# Substitutions in a nanobody directed at a PTS EIIB domain

The target is a PTS EIIB type-1 domain-containing protein from Actinomycetes. Its site is formed by β-strands and adjoining loops, where hydrophobic side chains lie beside positively charged arginines. The binder is a 116-residue nanobody (VHH).

Target sequence: MSQAETILNALGGWDNITDLQHCITRIRVDFKDDSKIDEAALREAGAFGVVVVGSHAQIVMGPQAEEIAEEISSLK

Starting nanobody sequence: EVQLVESGGGLVQPGRSLTLSCAASGFTSGLPVMGWYRQAPGKQRELVAAIDGGITFYADSVKGRFTISRDNAKNSIYLQMNSLRPEDTALYYCAAQNLFSGVIYWGQGTQVTVSS

Modelled complex:
């Protein structure tokens, strides 16, 4: 399973994601159900940090954030 | 209105050092994600270094030569550039991101020219 697939699954899959964007070092995600967000799995997949506030999450991935976000988007 | 002001660019000989500074103003909350990009003529802008909270990141081409740092009291970041090479010649931009809105703010850039 690729890193992008692992992160996508840890976010509850595309059924749970309402918006996904990348930024300088982070993947930014809006989602439906926070109980499907697996922070431990995100860190195991390489996240340097995970911030969840309400229905928004930011996953610190570093310089590869854009590539990973593009790969996740391609799995939709 | 958020503003980023870069300074410290100039013309230097290969092997020398420069320190770039970027001061952020006009914001109401912290800017935990800031970084330096550069753009050489005819090339795409590339990320050189970033700081995200307490974590630093570097492009492979500058690892070991460049160091990003932050002064949280001044909401400023710095780029210490050692062992400069002609290929480091570029317009260097400061960038910062509002975590709340996701908006990225850009400075106007400071020129670094490395030549004999």
């Amino acid at each position: 399973m690729s890193q992008a697939e692992t992160i996508l699954n840890a976010l509850g899959g595309w059924d749970n994601i309402t918006d996904l964007q990348h930024c300088i070092t982070r993947i930014r995600v809006d989602f439906k159900d926070d109980s499907k967000i697996d922070e431990a799995a995100l860190r195991e997949a390489g996240a340097f940090g995970v911030v969840v506030v309400g229905s928004h999450a930011q996953i610190v991935m570093g310089p590869q954030a854009e590539e990973i976000a593009e790969e996740i988007s391609s799995l939709k | 209105e958020v503003q980023l002001v870069e300074s410290g660019g100039g013309l230097v000989q290969p092997g020398r050092s420069l320190t770039l500074s970027c001061a952020a103003s006009g914001f109401t909350s912290g800017l935990p994600v800031m970084g330096w990009y550069r753009q050489a003529p005819g090339k795409q802008r590339e990320l050189v270094a970033a700081i995200d909270g307490g974590i630093t990141f570097y492009a492979d081409s500058v690892k070991g030569r460049f160091t990003i740092s932050r002064d949280n009291a001044k909401n400023s970041i710095y780029l210490q550039m050692n062992s400069l090479r002609p290929e480091d010649t570029a317009l260097y931009y400061c960038a910062a991101q509002n975590l709340f809105s996701g908006v990225i703010y850009w400075g106007q850039g400071t020129q670094v020219t490395v030549s004999s």

Numbering is sequential along each chain and follows no antibody scheme. All structures and binding outcomes are computational predictions, not measurements.

In the starting model, binder Val33 (CDR1) and Leu47 (framework) rest against target Ile24. In CDR2, Asp52 engages target Thr25 and Arg26, while Phe57 covers a largely nonpolar patch around target Phe48. CDR3 meets target Cys23, Arg26, Arg28 and Gln58. Each mutant is built from the current lead, the best design at that point.

## 1. Gln97Ser

With Gln97Ser in CDR3, binding is expected to increase relative to the starting design. Glutamine packs against target Cys23, whereas serine only grazes Cys23 and Ile24. Binder Ile104 now meets target Cys23, and packing against target Arg26 passes from binder Leu99 to Asp52. The smaller side chain may let its neighbors settle closer. This mutant becomes the current lead.

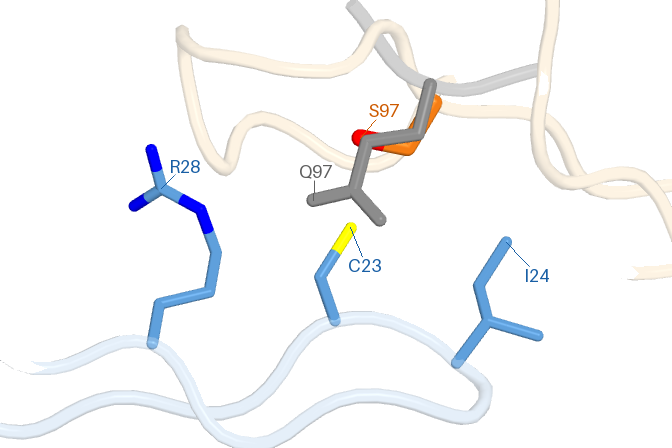
Gln97Ser with the old side chain in gray, the new one in orange, and target Cys23, Ile24 and Arg28 in blue. Throughout, dashed lines are the polar contacts of just the one model drawn; a bond that most other predictions lack is treated as absent in the text.

## 2. Phe57Val

Put simply, Phe57Val in CDR2 is predicted to make the nanobody bind less tightly. Phenylalanine spans target Thr25, Phe48, Val60, Gly62 and Pro63, and valine gives up Thr25 and Val60. Although hydrophobic, valine is probably too short to fill this patch. The current lead is retained.

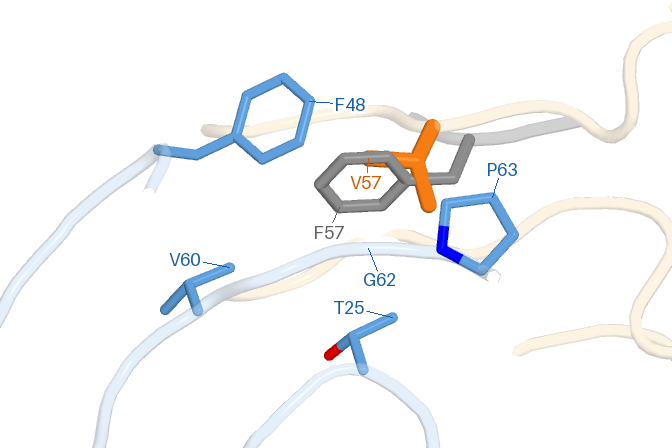
Phe57Val beside target Thr25, Phe48, Val60, Gly62 and Pro63.

## 3. Phe57Tyr

In the model, Phe57Tyr seems to bind less strongly than the current lead. The ring keeps most of its partners, but both it and binder Asp52 lose target Val60. Binder Leu99 also replaces Val33 against target Arg26. The added hydroxyl may suit this nonpolar surface poorly, and the substitution is dropped.

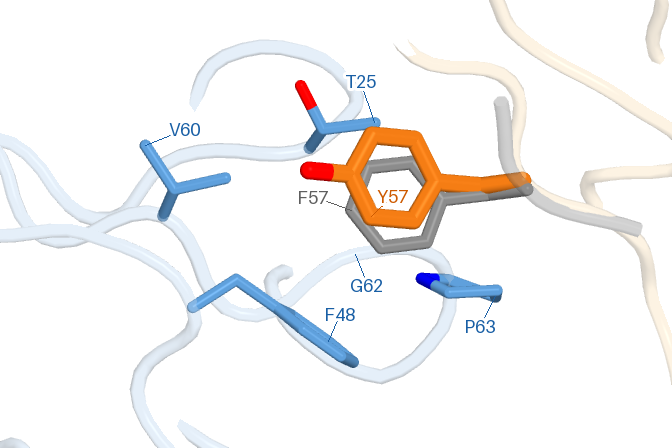
Phe57Tyr with target Thr25, Phe48, Val60, Gly62 and Pro63.

## 4. Phe57Thr+Gly102Arg

For Phe57Thr+Gly102Arg, binding is expected to fall far below that of the current lead, and no reliable pose emerges. Threonine removes the ring from the target's Phe48 patch. In CDR3, arginine adds bulk and positive charge where glycine only brushes target Cys23 and Arg28. Either could be responsible, and neither is kept.

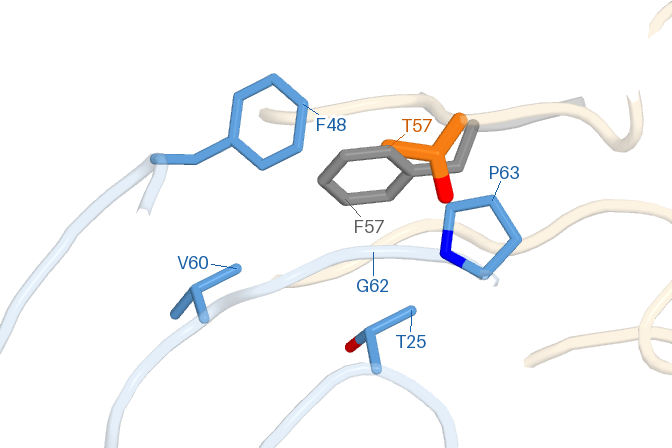
The Phe57Thr substitution near target Thr25, Phe48, Val60, Gly62 and Pro63.

## 5. Val33Ile+Leu99Tyr

Val33Ile+Leu99Tyr is predicted to make the nanobody hold the target more tightly. In CDR1, isoleucine keeps valine's contacts with target Ile24 and Arg26. In CDR3, tyrosine retains leucine's backbone hydrogen bond to target Gln58, adds one to Arg28 and packs against Arg26. Binder Asp52 meanwhile loses its packing against target Arg26 and Val60.

An aromatic ring suits arginine's flat charged group, and isoleucine offers more nonpolar surface, but their contributions cannot be separated. Both enter the current lead.

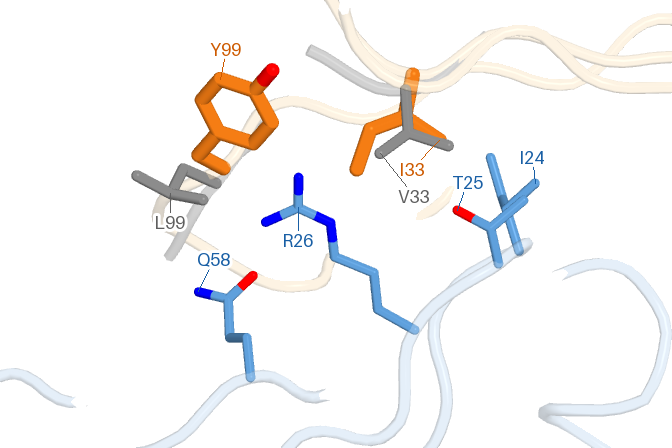
Val33Ile+Leu99Tyr with target Ile24, Thr25, Arg26 and Gln58.

## 6. Phe57Tyr+Tyr99Gln

As modelled, Phe57Tyr+Tyr99Gln appears to bind much less strongly than the current lead. Tyr57 keeps the contacts of phenylalanine. Gln99 retains the backbone hydrogen bonds but no longer lies against target Arg26, and binder Phe100 loses its backbone bond to target Arg28. Removing the ring at 99 plausibly contributes, although Phe57Tyr is also unfavorable alone in mutant 3. The pair is discarded.

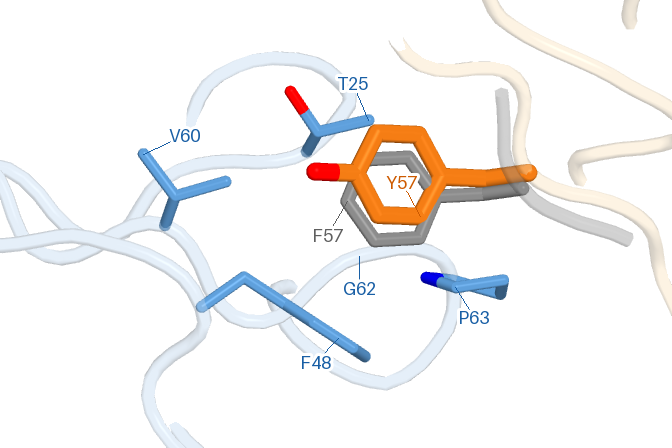
The Phe57Tyr substitution among target Thr25, Phe48, Val60, Gly62 and Pro63.

## 7. Ile104Arg

Once Ile104Arg is introduced into CDR3, binding is expected to decrease. Both side chains pack against target Cys23 and Ile24, so the contacts alone do not explain the loss. Placing a charge beside these nonpolar residues may be costly. The current lead keeps Ile104.

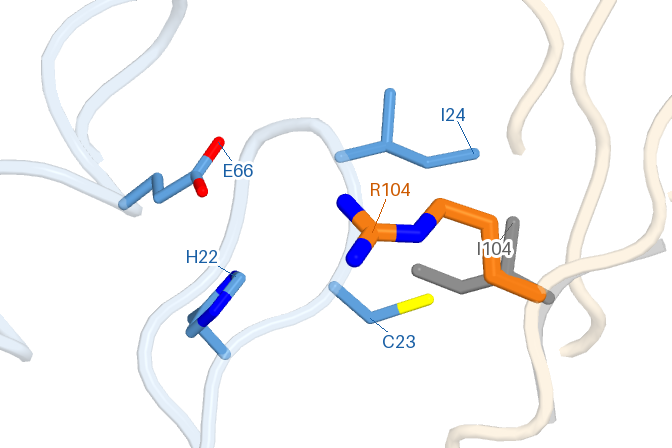
Ile104Arg beside target His22, Cys23, Ile24 and Glu66.

## 8. Ser101Thr

In short, Ser101Thr is predicted to leave the nanobody binding about as tightly as before. Either residue at this CDR3 position makes only marginal contact with target Arg28, so the extra methyl group probably has little to act on. The current lead is unchanged.

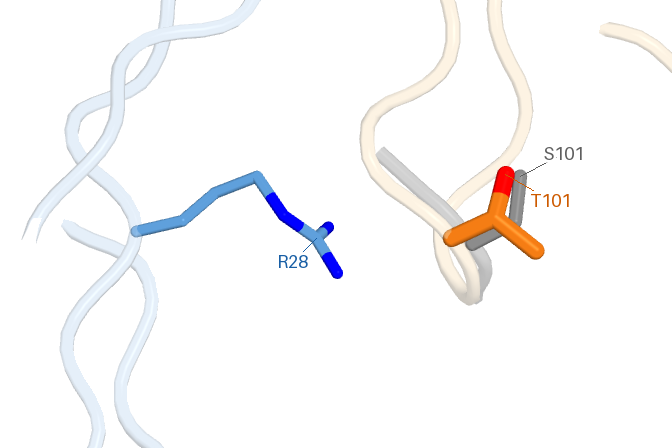
Ser101Thr next to target Arg28.

## 9. Ala96Met

The prediction suggests that Ala96Met binds less strongly than the current lead. At the base of CDR3, alanine and methionine alike scarcely reach target Ile24, leaving the decline unexplained by contacts. The longer side chain may disturb the nanobody's own packing. Ala96 stays.

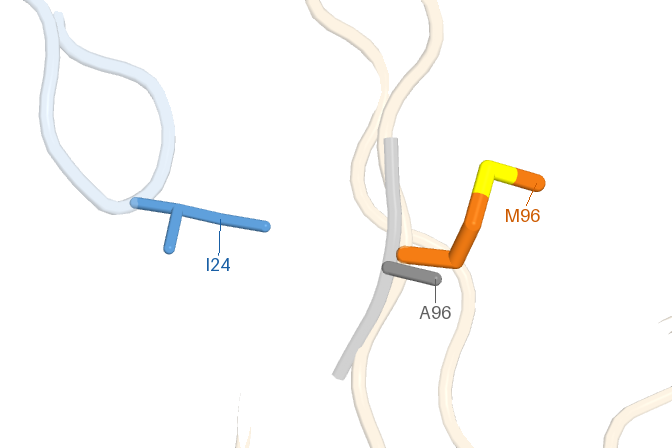
Ala96Met near target Ile24.

## 10. Ser97Arg

With Ser97Arg, binding is expected to drop sharply. Serine sits at the edge of contact with target Cys23 and Ile24, while the arginine mutant cannot be placed with confidence. Together with the preference for serine over glutamine, this suggests limited room, and repulsion from target Arg28 may add to the cost. Ser97 is retained.

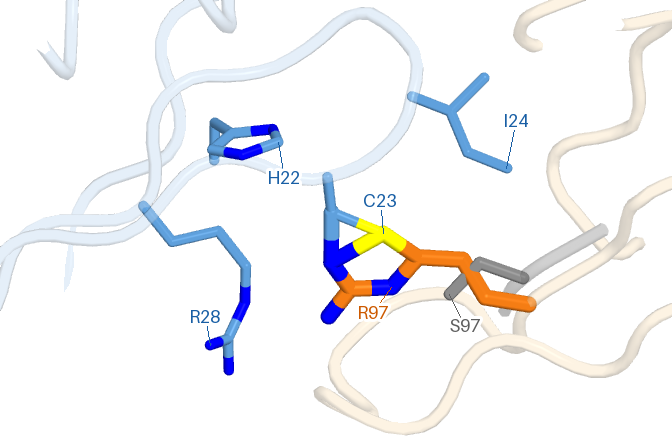
Ser97Arg with target His22, Cys23, Ile24 and Arg28.

## 11. Ser101Tyr+Ile104Leu

Ser101Tyr+Ile104Leu is predicted to loosen the nanobody's hold considerably. Position 101 goes from glancing contact to a backbone hydrogen bond with target Arg28, and leucine keeps isoleucine's partners, target Cys23 and Ile24. Binder Ser97 and Asn98 also gain hydrogen bonds to target Arg28, and binder Asp52 gains packing against target Arg26. These gains do not explain the result and show that added contacts need not mean a better design. Neither substitution is kept.

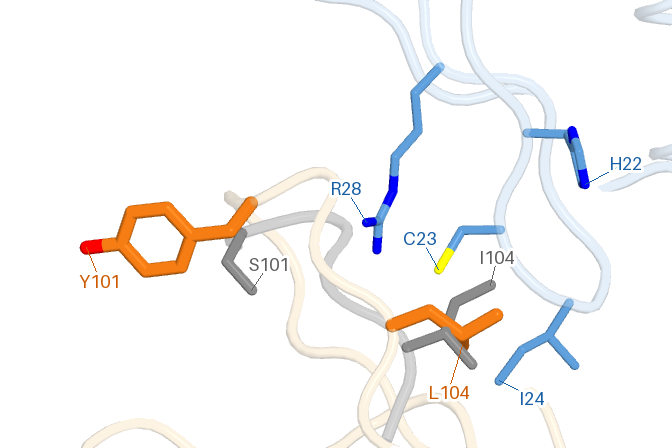
Ser101Tyr+Ile104Leu beside target His22, Cys23, Ile24 and Arg28.

## 12. Asp52Trp

By computation, Asp52Trp in CDR2 seems to bind far less strongly than the current lead. Aspartate forms a hydrogen bond with target Thr25 and a salt bridge with target Arg26, whereas tryptophan yields no dependable complex. Lost charge pairing, added bulk or both could account for this. Asp52 remains.

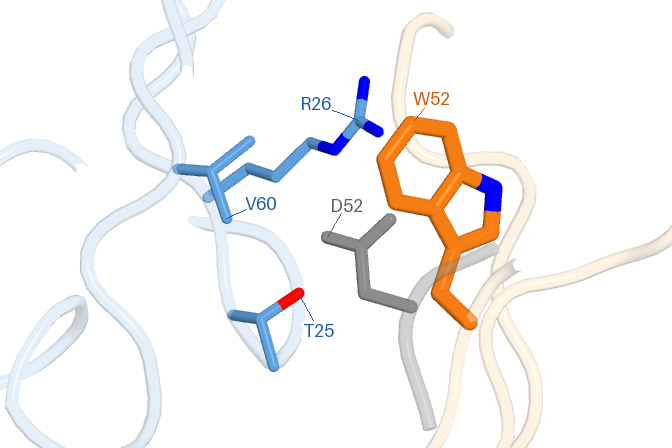
Asp52Trp laid onto the earlier design's pose, with target Thr25, Arg26 and Val60.

## 13. Phe57Leu

With Phe57Leu, binding is expected to rise above that of the current lead. Leucine keeps target Thr25, Phe48 and Gly62 but gives up Val60 and Pro63, while binder Asp52 regains contact with target Val60. Leucine reaches target Thr25, unlike valine, and lacks tyrosine's hydroxyl, so nonpolar fit may matter more here than breadth of coverage. This mutant becomes the current lead.

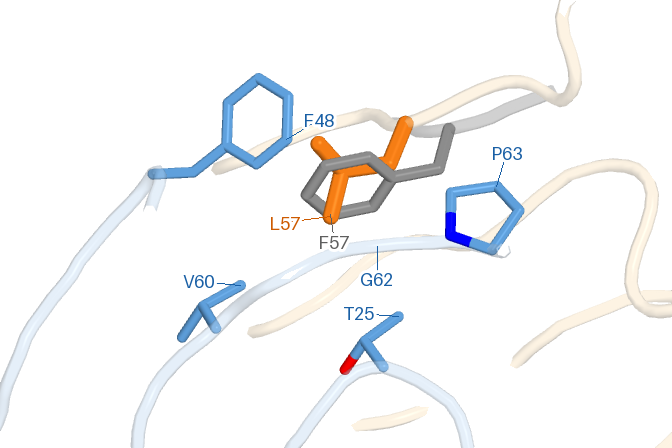
Phe57Leu among target Thr25, Phe48, Val60, Gly62 and Pro63.

## 14. Ile33Tyr

Put simply, Ile33Tyr is predicted to make the nanobody bind much less tightly. Isoleucine nestles against target Ile24 and Arg26, but with tyrosine the binding pose becomes uncertain. A space that accepts valine or isoleucine is probably too small for an aromatic ring. The current lead keeps Ile33.

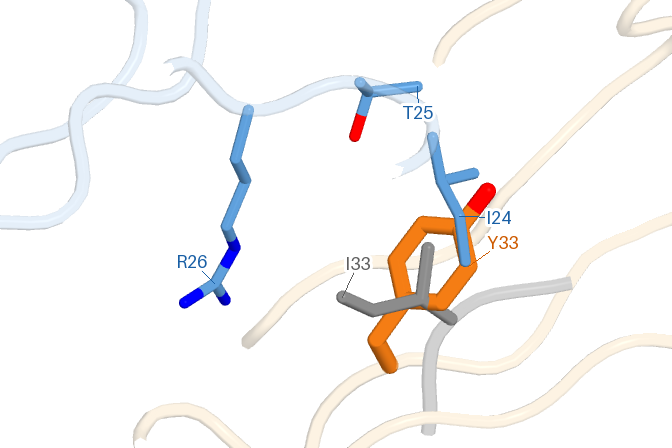
Ile33Tyr beside target Ile24, Thr25 and Arg26.

## 15. Tyr58Phe+Tyr99Arg

In the model, Tyr58Phe+Tyr99Arg appears to bind far more weakly than the current lead. CDR2 position 58 only skims target Pro63 with either ring. Arg99 preserves the backbone hydrogen bonds to target Arg28 and Gln58, but replaces tyrosine's packing against target Arg26 with a nearby like charge. Repulsion is a plausible cause, although neither substitution is tested alone. Both are dropped.

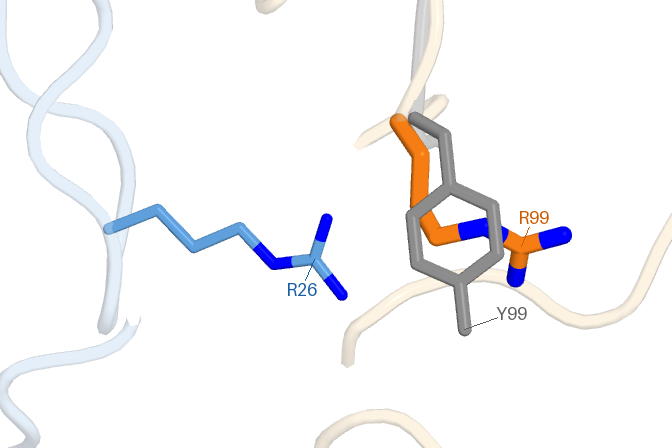
The Tyr99Arg substitution next to target Arg26.

## 16. Asp52Gly

Once Asp52Gly is made, binding is expected to decrease greatly. Glycine removes the side chain that hydrogen-bonds to target Thr25, touches Val60 and pairs with Arg26, and no trustworthy pose remains. Since a tiny and a bulky replacement both fare badly, the carboxylate itself probably matters, though glycine could also loosen the loop. Asp52 is retained.

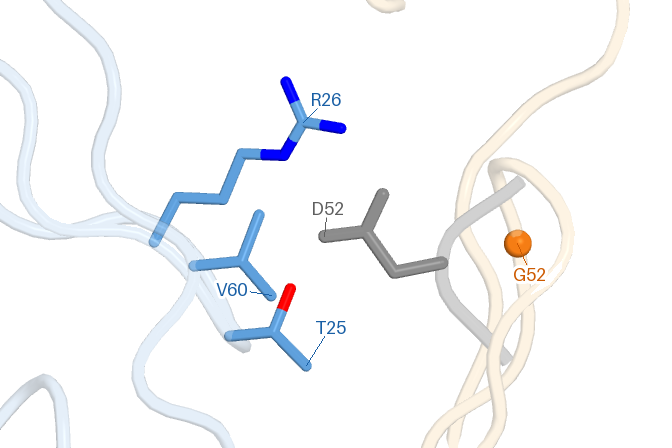
Asp52Gly laid onto the earlier design's pose, with target Thr25, Arg26 and Val60.

## 17. Ile33Leu+Leu57Asp

Ile33Leu+Leu57Asp is predicted to weaken the nanobody's grip severely, and the complex cannot be modelled confidently. Leucine changes the branching of the side chain facing target Ile24 and Arg26. Aspartate puts a charge where Leu57 meets target Thr25, Phe48 and Gly62. Burying that charge seems the likelier problem, but the effects are not separated. The current lead stands.

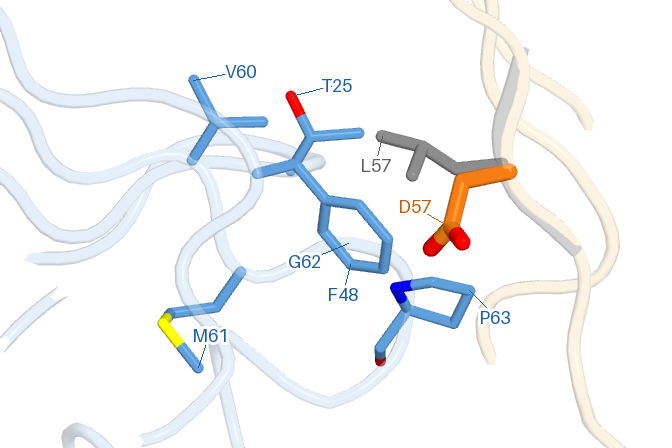
Leu57Asp laid onto the earlier design's pose, with target Thr25, Phe48, Val60, Met61, Gly62 and Pro63.

## 18. Ala50Ser

The prediction indicates that Ala50Ser in CDR2 binds much less strongly than the current lead. Alanine only lightly contacts target Ile24 and Thr25, yet serine leaves the pose unresolved. Such slight contacts do not explain so large a loss, although a hydroxyl may be poorly tolerated in a confined, nonpolar space. Ala50 stays.

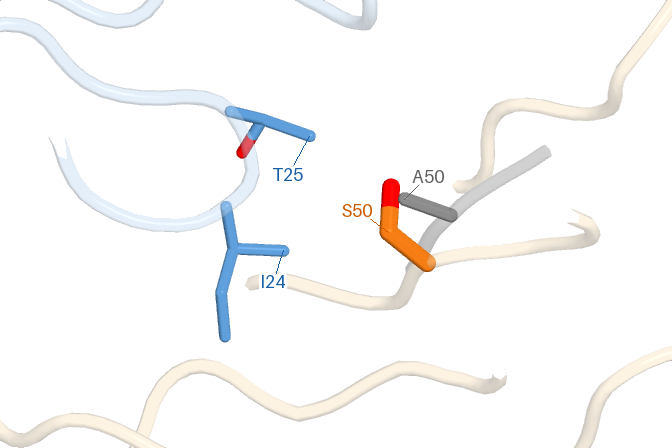
Ala50Ser near target Ile24 and Thr25.

## The final design

The best design is mutant 13, which carries Val33Ile+Phe57Leu+Gln97Ser+Leu99Tyr. It is predicted to bind far better than the starting nanobody, and its interface is modelled with confidence.

Final nanobody sequence: EVQLVESGGGLVQPGRSLTLSCAASGFTSGLPIMGWYRQAPGKQRELVAAIDGGITLYADSVKGRFTISRDNAKNSIYLQMNSLRPEDTALYYCAASNYFSGVIYWGQGTQVTVSS

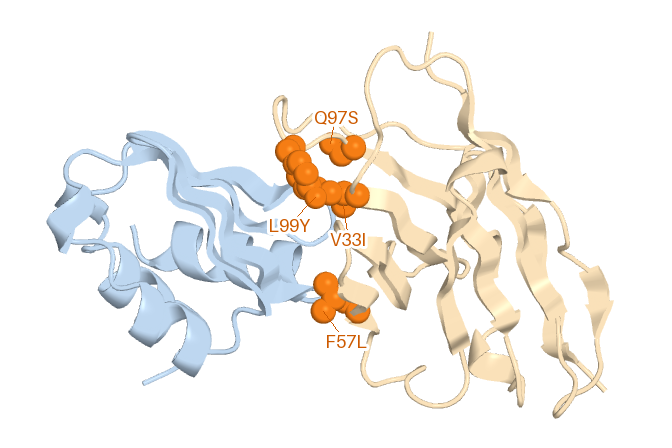
The whole final complex, with the target in pale blue, the binder in pale orange and the side chains that differ from the start as orange spheres.

## What this target wants from a binder

The predictions favor hydrophobic packing around target Ile24, supplied by binder Ile33, Tyr37, Leu47 and Ile104. On the neighboring patch of target Thr25, Phe48 and Gly62, they favor a medium-sized nonpolar side chain at binder position 57, with leucine ahead of phenylalanine, and phenylalanine ahead of valine or tyrosine. Binder Leu47 and Ala59 cover target Pro63.

Target Arg26 is best served in these models by a salt bridge from binder Asp52 and by packing from Ile33 and Tyr99, whose benefit is seen only as a pair. Binder Tyr99 and Phe100 add backbone hydrogen bonds to target Arg28, and Tyr99 also bonds to target Gln58. Small residues are favored at binder positions with little direct contact, namely Ala50, Ala96 and Ser97, while position 101 accepts serine or threonine.

The predictions argue against replacing binder Asp52, adding a hydroxyl at 50, placing large side chains at 33, 96 or 97, or putting arginine at 104. Arginine at 99 or 102 and aspartate at 57 also look unfavorable, as does Ser101Tyr+Ile104Leu, although that evidence comes only from paired substitutions.